# Fitting a minibinder to cellulose synthase subunit D

How do you cover a greasy patch without upsetting the charges around it? This site on cellulose synthase subunit D from Succinivibrio combines hydrophobic side chains with loops bearing carboxylates and other polar groups, which give up their water reluctantly.

The target sequence: MKSYFSTSYKQNENGYIEILLQIIKMMNINASNREVNDFLFEVGVNLANKHAVKNVDSLSGLHLEINDILTKMGFGVCQIEDADNHVIIKHHDLPVIDDGDFKNKWLQYFSVIMCGLYNSWFRQTGAPVELVCTIKEIIAPSDAVFEFKRVK

The starting binder, 66 residues long: MEELGRNMEENYYRYDNEGDEAAKAEVERVYRQLDDAGTTGRTDDHAASQLALYLKFYVWAMDKNN

The two are predicted to dock like this:
Amino acid sequence: MKSYFSTSYKQNENGYIEILLQIIKMMNINASNREVNDFLFEVGVNLANKHAVKNVDSLSGLHLEINDILTKMGFGVCQIEDADNHVIIKHHDLPVIDDGDFKNKWLQYFSVIMCGLYNSWFRQTGAPVELVCTIKEIIAPSDAVFEFKRVK
Amino acid sequence: MEELGRNMEENYYRYDNEGDEAAKAEVERVYRQLDDAGTTGRTDDHAASQLALYLKFYVWAMDKNN
Repeated sequence: MKSYFSTSYKQNENGYIEILLQIIKMMNINASNREVNDFLFEVGVNLANKHAVKNVDSLSGLHLEINDILTKMGFGVCQIEDADNHVIIKHHDLPVIDDGDFKNKWLQYFSVIMCGLYNSWFRQTGAPVELVCTIKEIIAPSDAVFEFKRVK
Repeated sequence: MEELGRNMEENYYRYDNEGDEAAKAEVERVYRQLDDAGTTGRTDDHAASQLALYLKFYVWAMDKNN
């Protein structure tokens, strides 16, 4: 029942998502998982460069701008939490597919793209290169948690 | 405000590259001072609010235990 609402709403765009799925499948035949993930991360970075955030002066302001962009792109919504020494990003309503064999891998691949988007948006806001966005958890069917924190 | 930001960036890299704990403490001090003053993020304090957010990121990056 819940999949009907989301699925019927997204049926009009299944062709574009299917093309992306086939591209990713072909990349996996010819490249390592790391190479595919690096490429998908860079796709996210490039999307954020095209859909840049402006002069942001607070995490609340950044949260509002990011959600406006996500909504317009159909990528869901997020909640950005200040966890004292890093950021937790709870992302809801990621695009989903109805491909039982690839559904869980799709969420992982799309979350890597989102990771690139978030990383670039925080860098645009002035974050130093030592802070990096990573995937903390993927919560089927359509949610993910990201962290933006010091790596190493 | 812009000169202050450059000075704190310099202190951040002095800590990150050379372990200068006094430089780290100075970034933390300035961040705390700006954060206390600009907690509302009011438009008439836009430059101070931007610097506070900027320094908040550096404070997070200096916490090597996260």

The binder's third helix faces the target's hydrophobic Leu59, Phe122, Leu131 and Phe148, while its first helix and tail approach polar residues. Each mutant is compared with the reference, the best design so far. All structures and outcomes here are computed, not measured.

## Alanine 61 to isoleucine

Given isoleucine at 61, the mutant is expected to bind less well than the reference. Ala61, in the third helix, rests against the target's Leu131 and hydrogen-bonds through its backbone to Arg150. The mutant has no reliably modelled pose, but a branched side chain may be too bulky here.

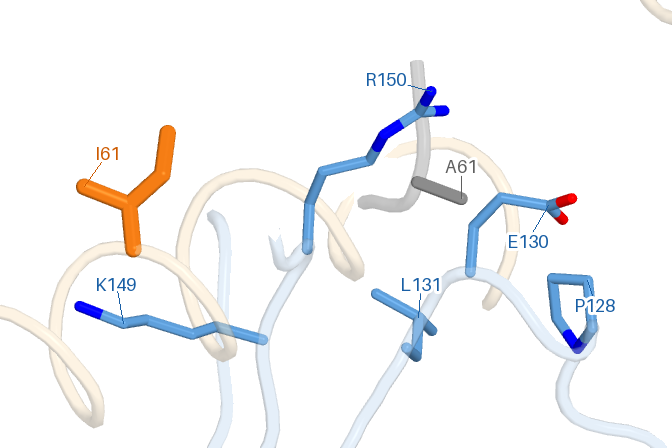
Alanine 61 (gray) to isoleucine (orange), overlaid on the reference pose, with target residues including Leu131 and Arg150 in blue. These views use one predicted model apiece and draw its polar contacts as dashes; the text counts only contacts that most of the models share.

## Alanine 61 to glutamine

Once glutamine occupies 61, predicted affinity is lower. Glutamine is more flexible and polar than isoleucine, yet its pose is also uncertain. Both outsize alanine, suggesting limited room beside the target's Leu131.

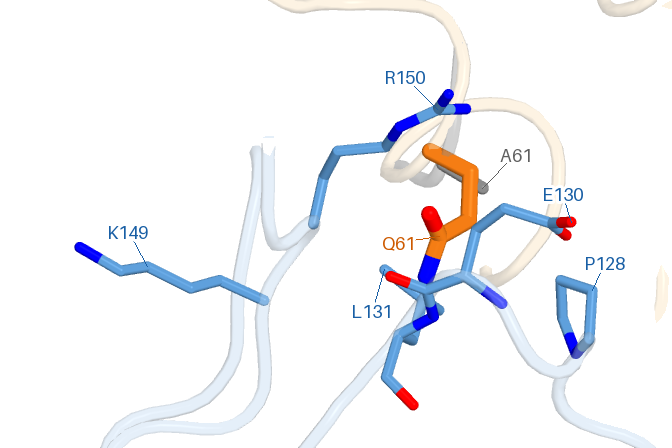
Alanine 61 to glutamine, overlaid on the reference pose near target Leu131 and Arg150.

## Leucine 53 to asparagine, lysine 64 to phenylalanine

With Asn53 and Phe64 in place, binding is presumably reduced. The original Leu53 lies against target Asp57, Ser58 and Leu59, while Lys64, in the tail, sits near the similarly charged Arg150. Losing leucine's hydrophobic contact could be costly, but paired replacements and an uncertain pose leave the cause open.

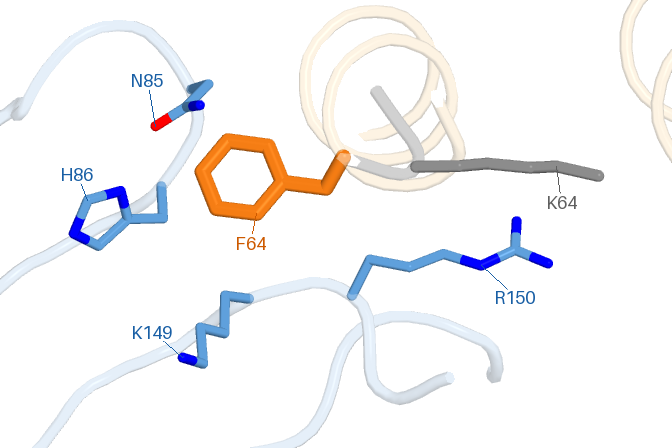
Lysine 64 to phenylalanine, overlaid on the reference pose near target Asn85 and Arg150.

## Phenylalanine 57 to threonine

Given threonine at 57, the mutant is expected to fall short of the reference. Phe57 reaches from the third helix to target Phe122, Thr125, Ala127, Leu131 and Phe148. No dependable pose emerges for threonine, which is probably too small and polar to fill this hollow.

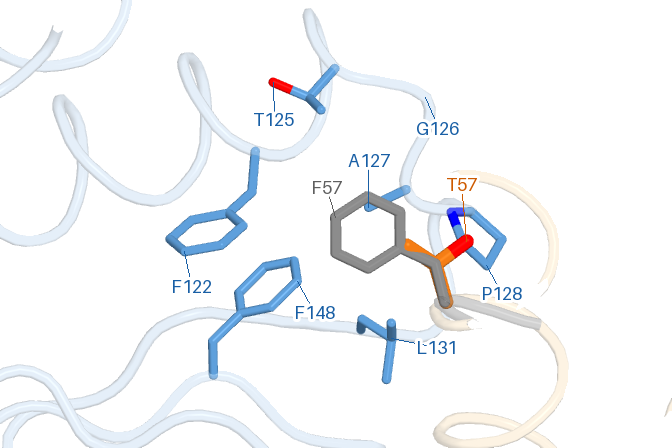
Phenylalanine 57 to threonine, overlaid on the reference pose near target Phe122, Leu131 and Phe148.

## Tyrosine 58 to valine, alanine 61 to methionine

Once Val58 and Met61 are in the sequence, computed affinity drops. Tyr58 normally leans on the target's Pro128, a common pairing of rings. Valine lacks that ring, and methionine may crowd the target's Leu131. Either could matter, and the mutant cannot be placed with confidence.

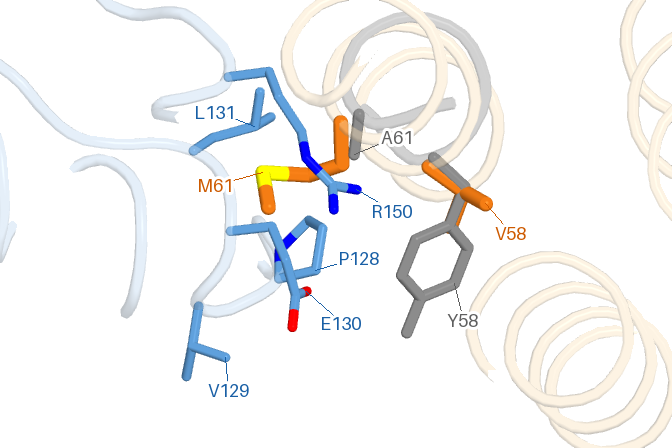
Tyrosine 58 to valine and alanine 61 to methionine, overlaid on the reference pose near target Pro128 and Leu131.

## Aspartate 16 to methionine

With methionine at 16, predicted binding is greatly enhanced. Asp16, in the first helix, forms a salt bridge with target Arg150 but also sits near the negative Glu130. Methionine gives up the bridge and lies against Glu130, so relief from repulsion plausibly outweighs the loss.

Elsewhere, the binder's Trp60 gains contact with Asp82, its Asn66 meets Arg150, and its Lys64 no longer brings a like charge close to that arginine. This mutant becomes the reference.

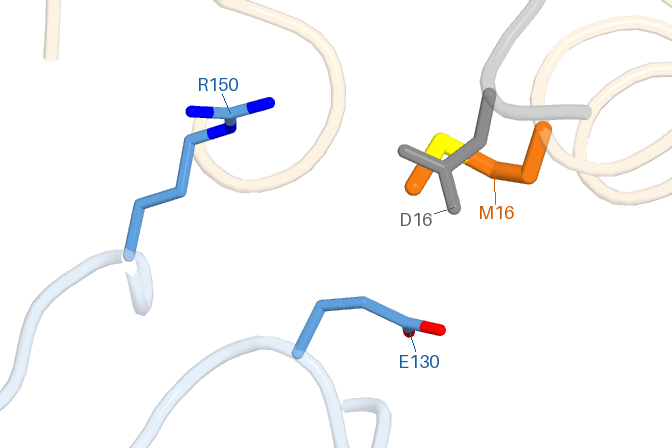
Aspartate 16 to methionine, beside target Glu130 and Arg150.

## Serine 49 to lysine

Given lysine at 49, the mutant is expected to bind about as well as the reference. Both side chains touch target Asp57 from the third helix, and lysine forms no salt bridge despite its complementary charge. The reference keeps serine.

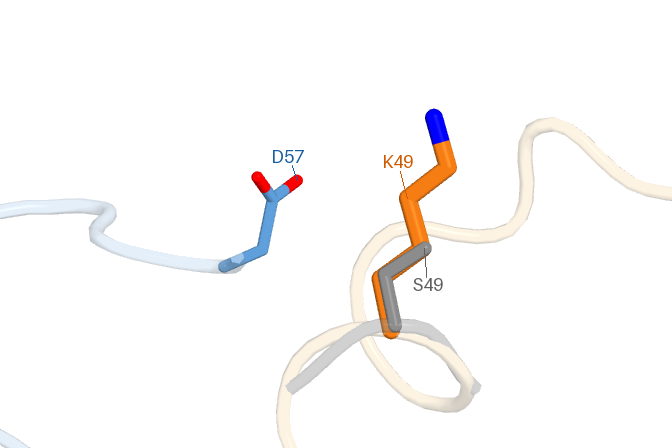
Serine 49 to lysine, beside target Asp57.

## Tyrosine 54 to serine

Once serine takes position 54, modelled affinity is higher. Tyrosine at this third-helix position presses on target Gly126, whereas serine only grazes Thr125 and Gly126. The contacts do not explain the gain, though the aromatic ring may suit this loop poorly. Ser54 joins Met16 in the reference.

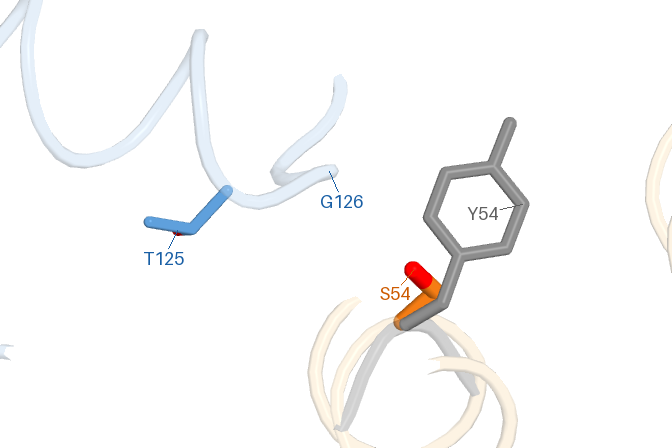
Tyrosine 54 to serine, beside target Thr125 and Gly126.

## Tyrosine 58 to valine, tryptophan 60 to histidine

With Val58 and His60 applied, predicted binding is sharply reduced. Trp60, late in the third helix, spreads across target Asp82, Asp84, Asn85, His86, Val87 and Leu131, and hydrogen-bonds to the Asp84 backbone. Histidine probably cannot span that surface, but the ring against Pro128 disappears too, and no trustworthy pose is available.

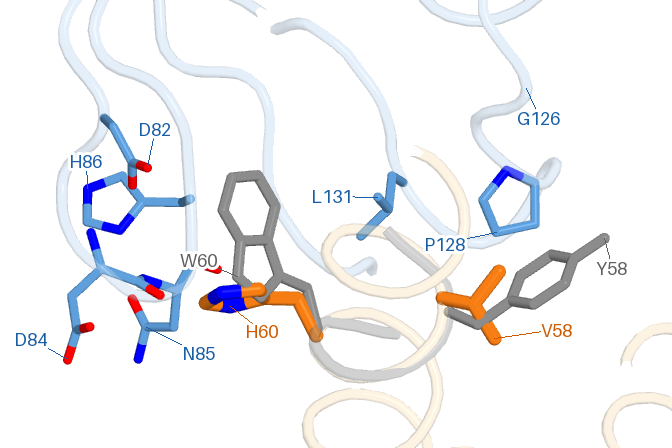
Tyrosine 58 to valine and tryptophan 60 to histidine, overlaid on the reference pose near target Asp84 and Pro128.

## Serine 49 to asparagine, glutamine 50 to isoleucine

Given Asn49 and Ile50, the mutant is expected to fall far short of the reference. Both positions still touch target Asp57, and asparagine adds a hydrogen bond to it. Isoleucine, however, loses glutamine's bond to the target's Val56 backbone. Placing hydrocarbon against these polar groups may be the problem, though neither replacement is isolated.

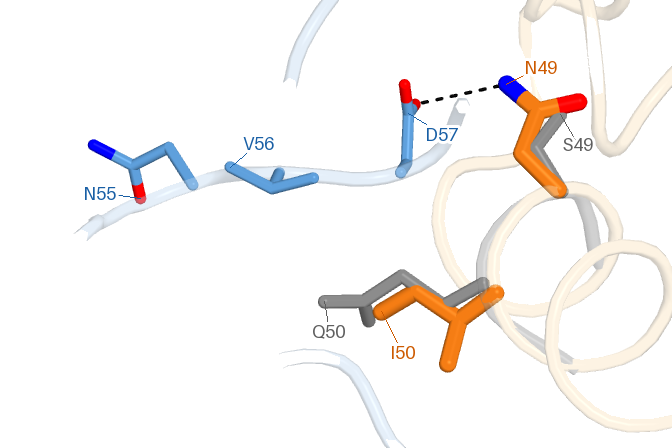
Serine 49 to asparagine and glutamine 50 to isoleucine, beside target Val56 and Asp57.

## Phenylalanine 57 to methionine, asparagine 66 to glutamate

Once Met57 and Glu66 are present, computed affinity is much lower. Methionine keeps contact with target Phe122 and Ala127 but misses Leu131 and Phe148. At the binder's end, glutamate loses asparagine's hold on target Asn85 and Arg150 and finds no lasting partner. An underfilled hollow and a looser tail could both contribute.

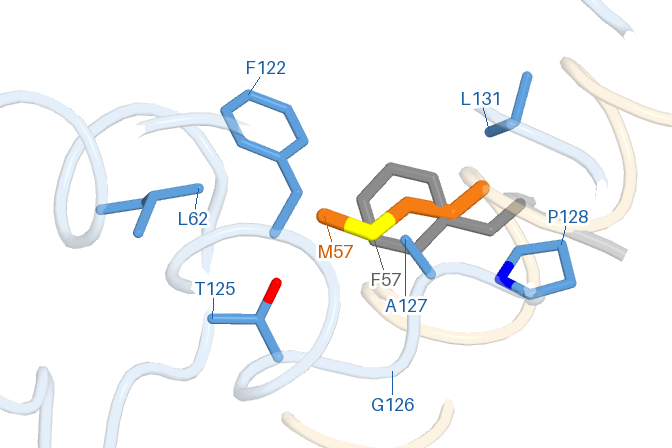
Phenylalanine 57 to methionine, beside target Phe122, Ala127 and Leu131.

## Serine 49 to lysine, serine 54 to arginine

With Lys49 and Arg54 together, binding is presumably enhanced. Lysine maintains the contact with target Asp57, while arginine settles against Gly126, which serine only brushed. Lys49 alone made little difference in an earlier reference, pointing to arginine or the combination. Added positive charge may also suit this acidic site. Both replacements carry forward.

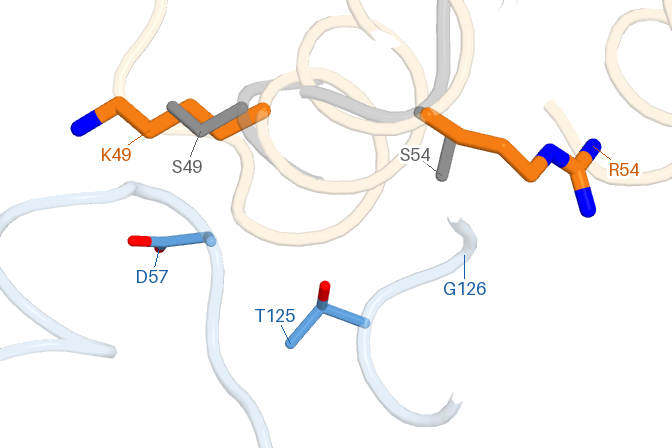
Serine 49 to lysine and serine 54 to arginine, beside target Asp57 and Gly126.

## Lysine 64 to serine

Given serine at 64, the mutant is expected to trail the reference. Serine contacts target Arg150 more fully than lysine does, and the binder's Asn65 gains a hydrogen bond there. However, binder Asp63 loses its bond to Arg150, and Asn66 releases target Asn85. The tail seems to rearrange at a net cost.

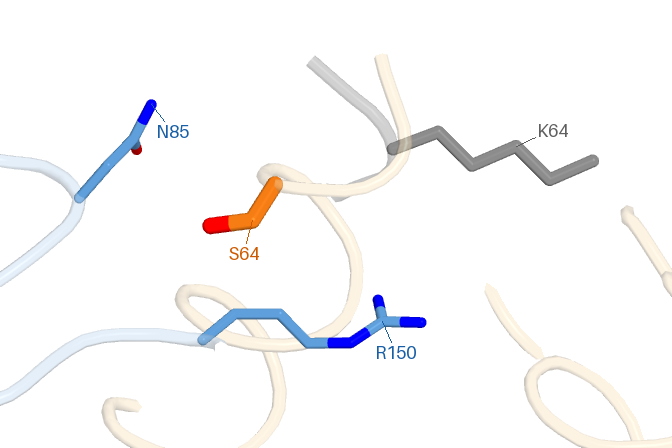
Lysine 64 to serine, beside target Asn85 and Arg150.

## Leucine 53 to methionine, arginine 54 to asparagine

Once Met53 and Asn54 are introduced, predicted affinity falls. Methionine reaches beyond target Ser58 and Leu59 to Val56, Asp57, Leu62 and Thr125, and asparagine hydrogen-bonds to the Gly126 backbone. These added contacts leave the decline unexplained; leucine's shape or arginine's charge may matter more.

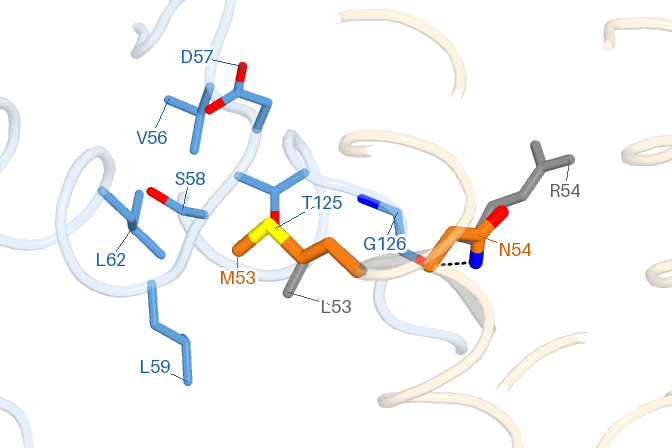
Leucine 53 to methionine and arginine 54 to asparagine, beside target Leu59 and Gly126.

## Aspartate 63 to tyrosine, lysine 64 to glycine

With Tyr63 and Gly64 in the tail, modelled binding is reduced. Asp63's backbone bond to target Arg150 disappears, and the new residues only skim Asn85 and Arg150. The binder's Trp60 and Asn66 also lose their bonds to the target backbone, suggesting that the disturbance spreads.

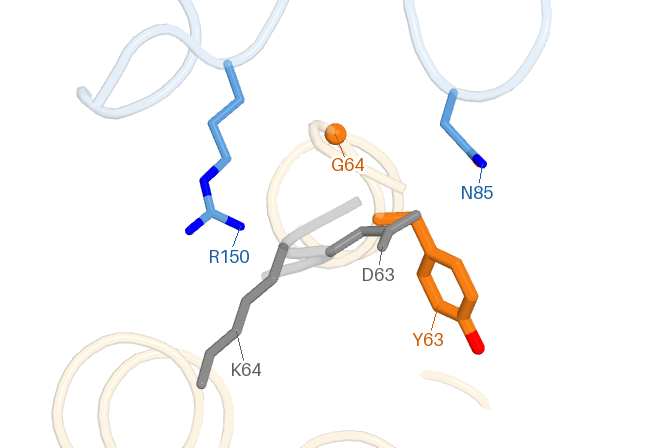
Aspartate 63 to tyrosine and lysine 64 to glycine, beside target Asn85 and Arg150.

## Tyrosine 58 to isoleucine, tryptophan 60 to tyrosine

Given Ile58 and Tyr60, the mutant is expected to bind more weakly than the reference. Isoleucine still meets target Pro128. Tyr60 hydrogen-bonds to target Asp82 but loses Val87 and the bond to the Asp84 backbone. The smaller ring may fit less well, although either replacement could be responsible.

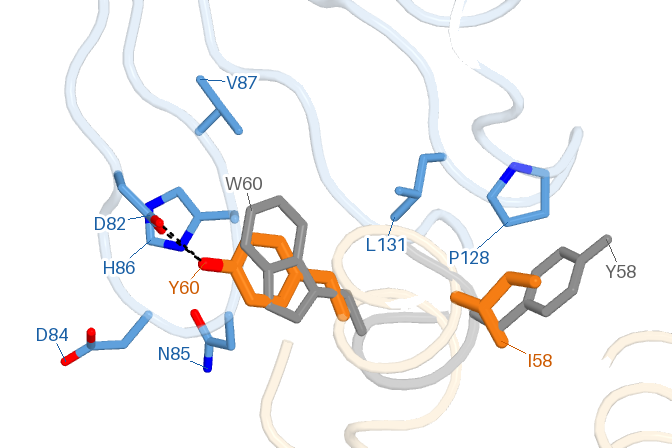
Tyrosine 58 to isoleucine and tryptophan 60 to tyrosine, beside target Asp82, Val87 and Pro128.

## Leucine 53 to glutamine

Once glutamine replaces Leu53, computed affinity is lower. Leucine sits snugly on target Ser58 and Leu59, whereas glutamine makes only glancing contacts. A polar amide is probably a poor partner for Leu59.

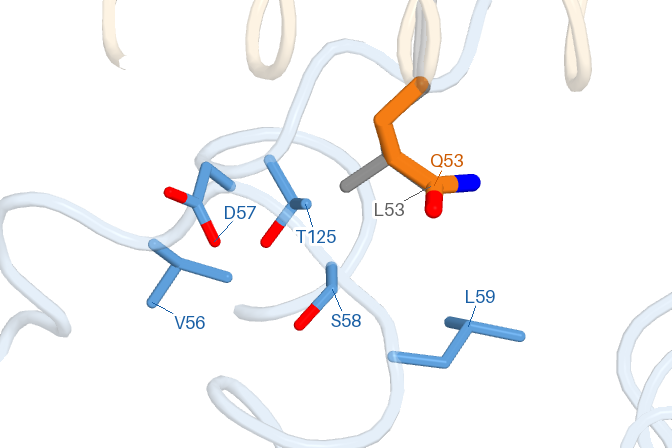
Leucine 53 to glutamine, beside target Ser58 and Leu59.

## What this target wants

The best design combines aspartate 16 to methionine, serine 49 to lysine and tyrosine 54 to arginine. Its interface is confidently modelled, and it is predicted to bind far better than the start.

Its sequence: MEELGRNMEENYYRYMNEGDEAAKAEVERVYRQLDDAGTTGRTDDHAAKQLALRLKFYVWAMDKNN

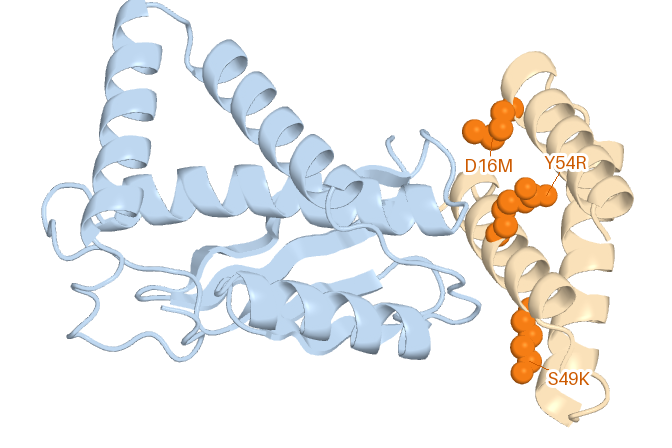
The final complex, with the target pale blue, the binder pale orange and side chains that differ from the start as orange spheres.

The predictions favor a hydrophobic face on the binder's third helix: leucine at 53 against target Leu59, phenylalanine at 57 among Phe122, Leu131 and Phe148, tryptophan at 60 across Asp82 to Val87, and a small alanine at 61. Support for Trp60, and for Tyr58 against target Pro128, comes only from paired replacements.

Around that face, they favor uncharged methionine at 16 beside target Glu130, polar Gln50 near target Asp57, and the Lys49 and Arg54 pair. The tail fares best when Asp63 and Asn66 keep their hydrogen bonds to target Arg150 and Asn85.

They disfavor bulk at 61, polar residues at 53 or 57, a negative charge at 16, tyrosine at 54, and tail changes that gain contacts at the expense of existing hydrogen bonds.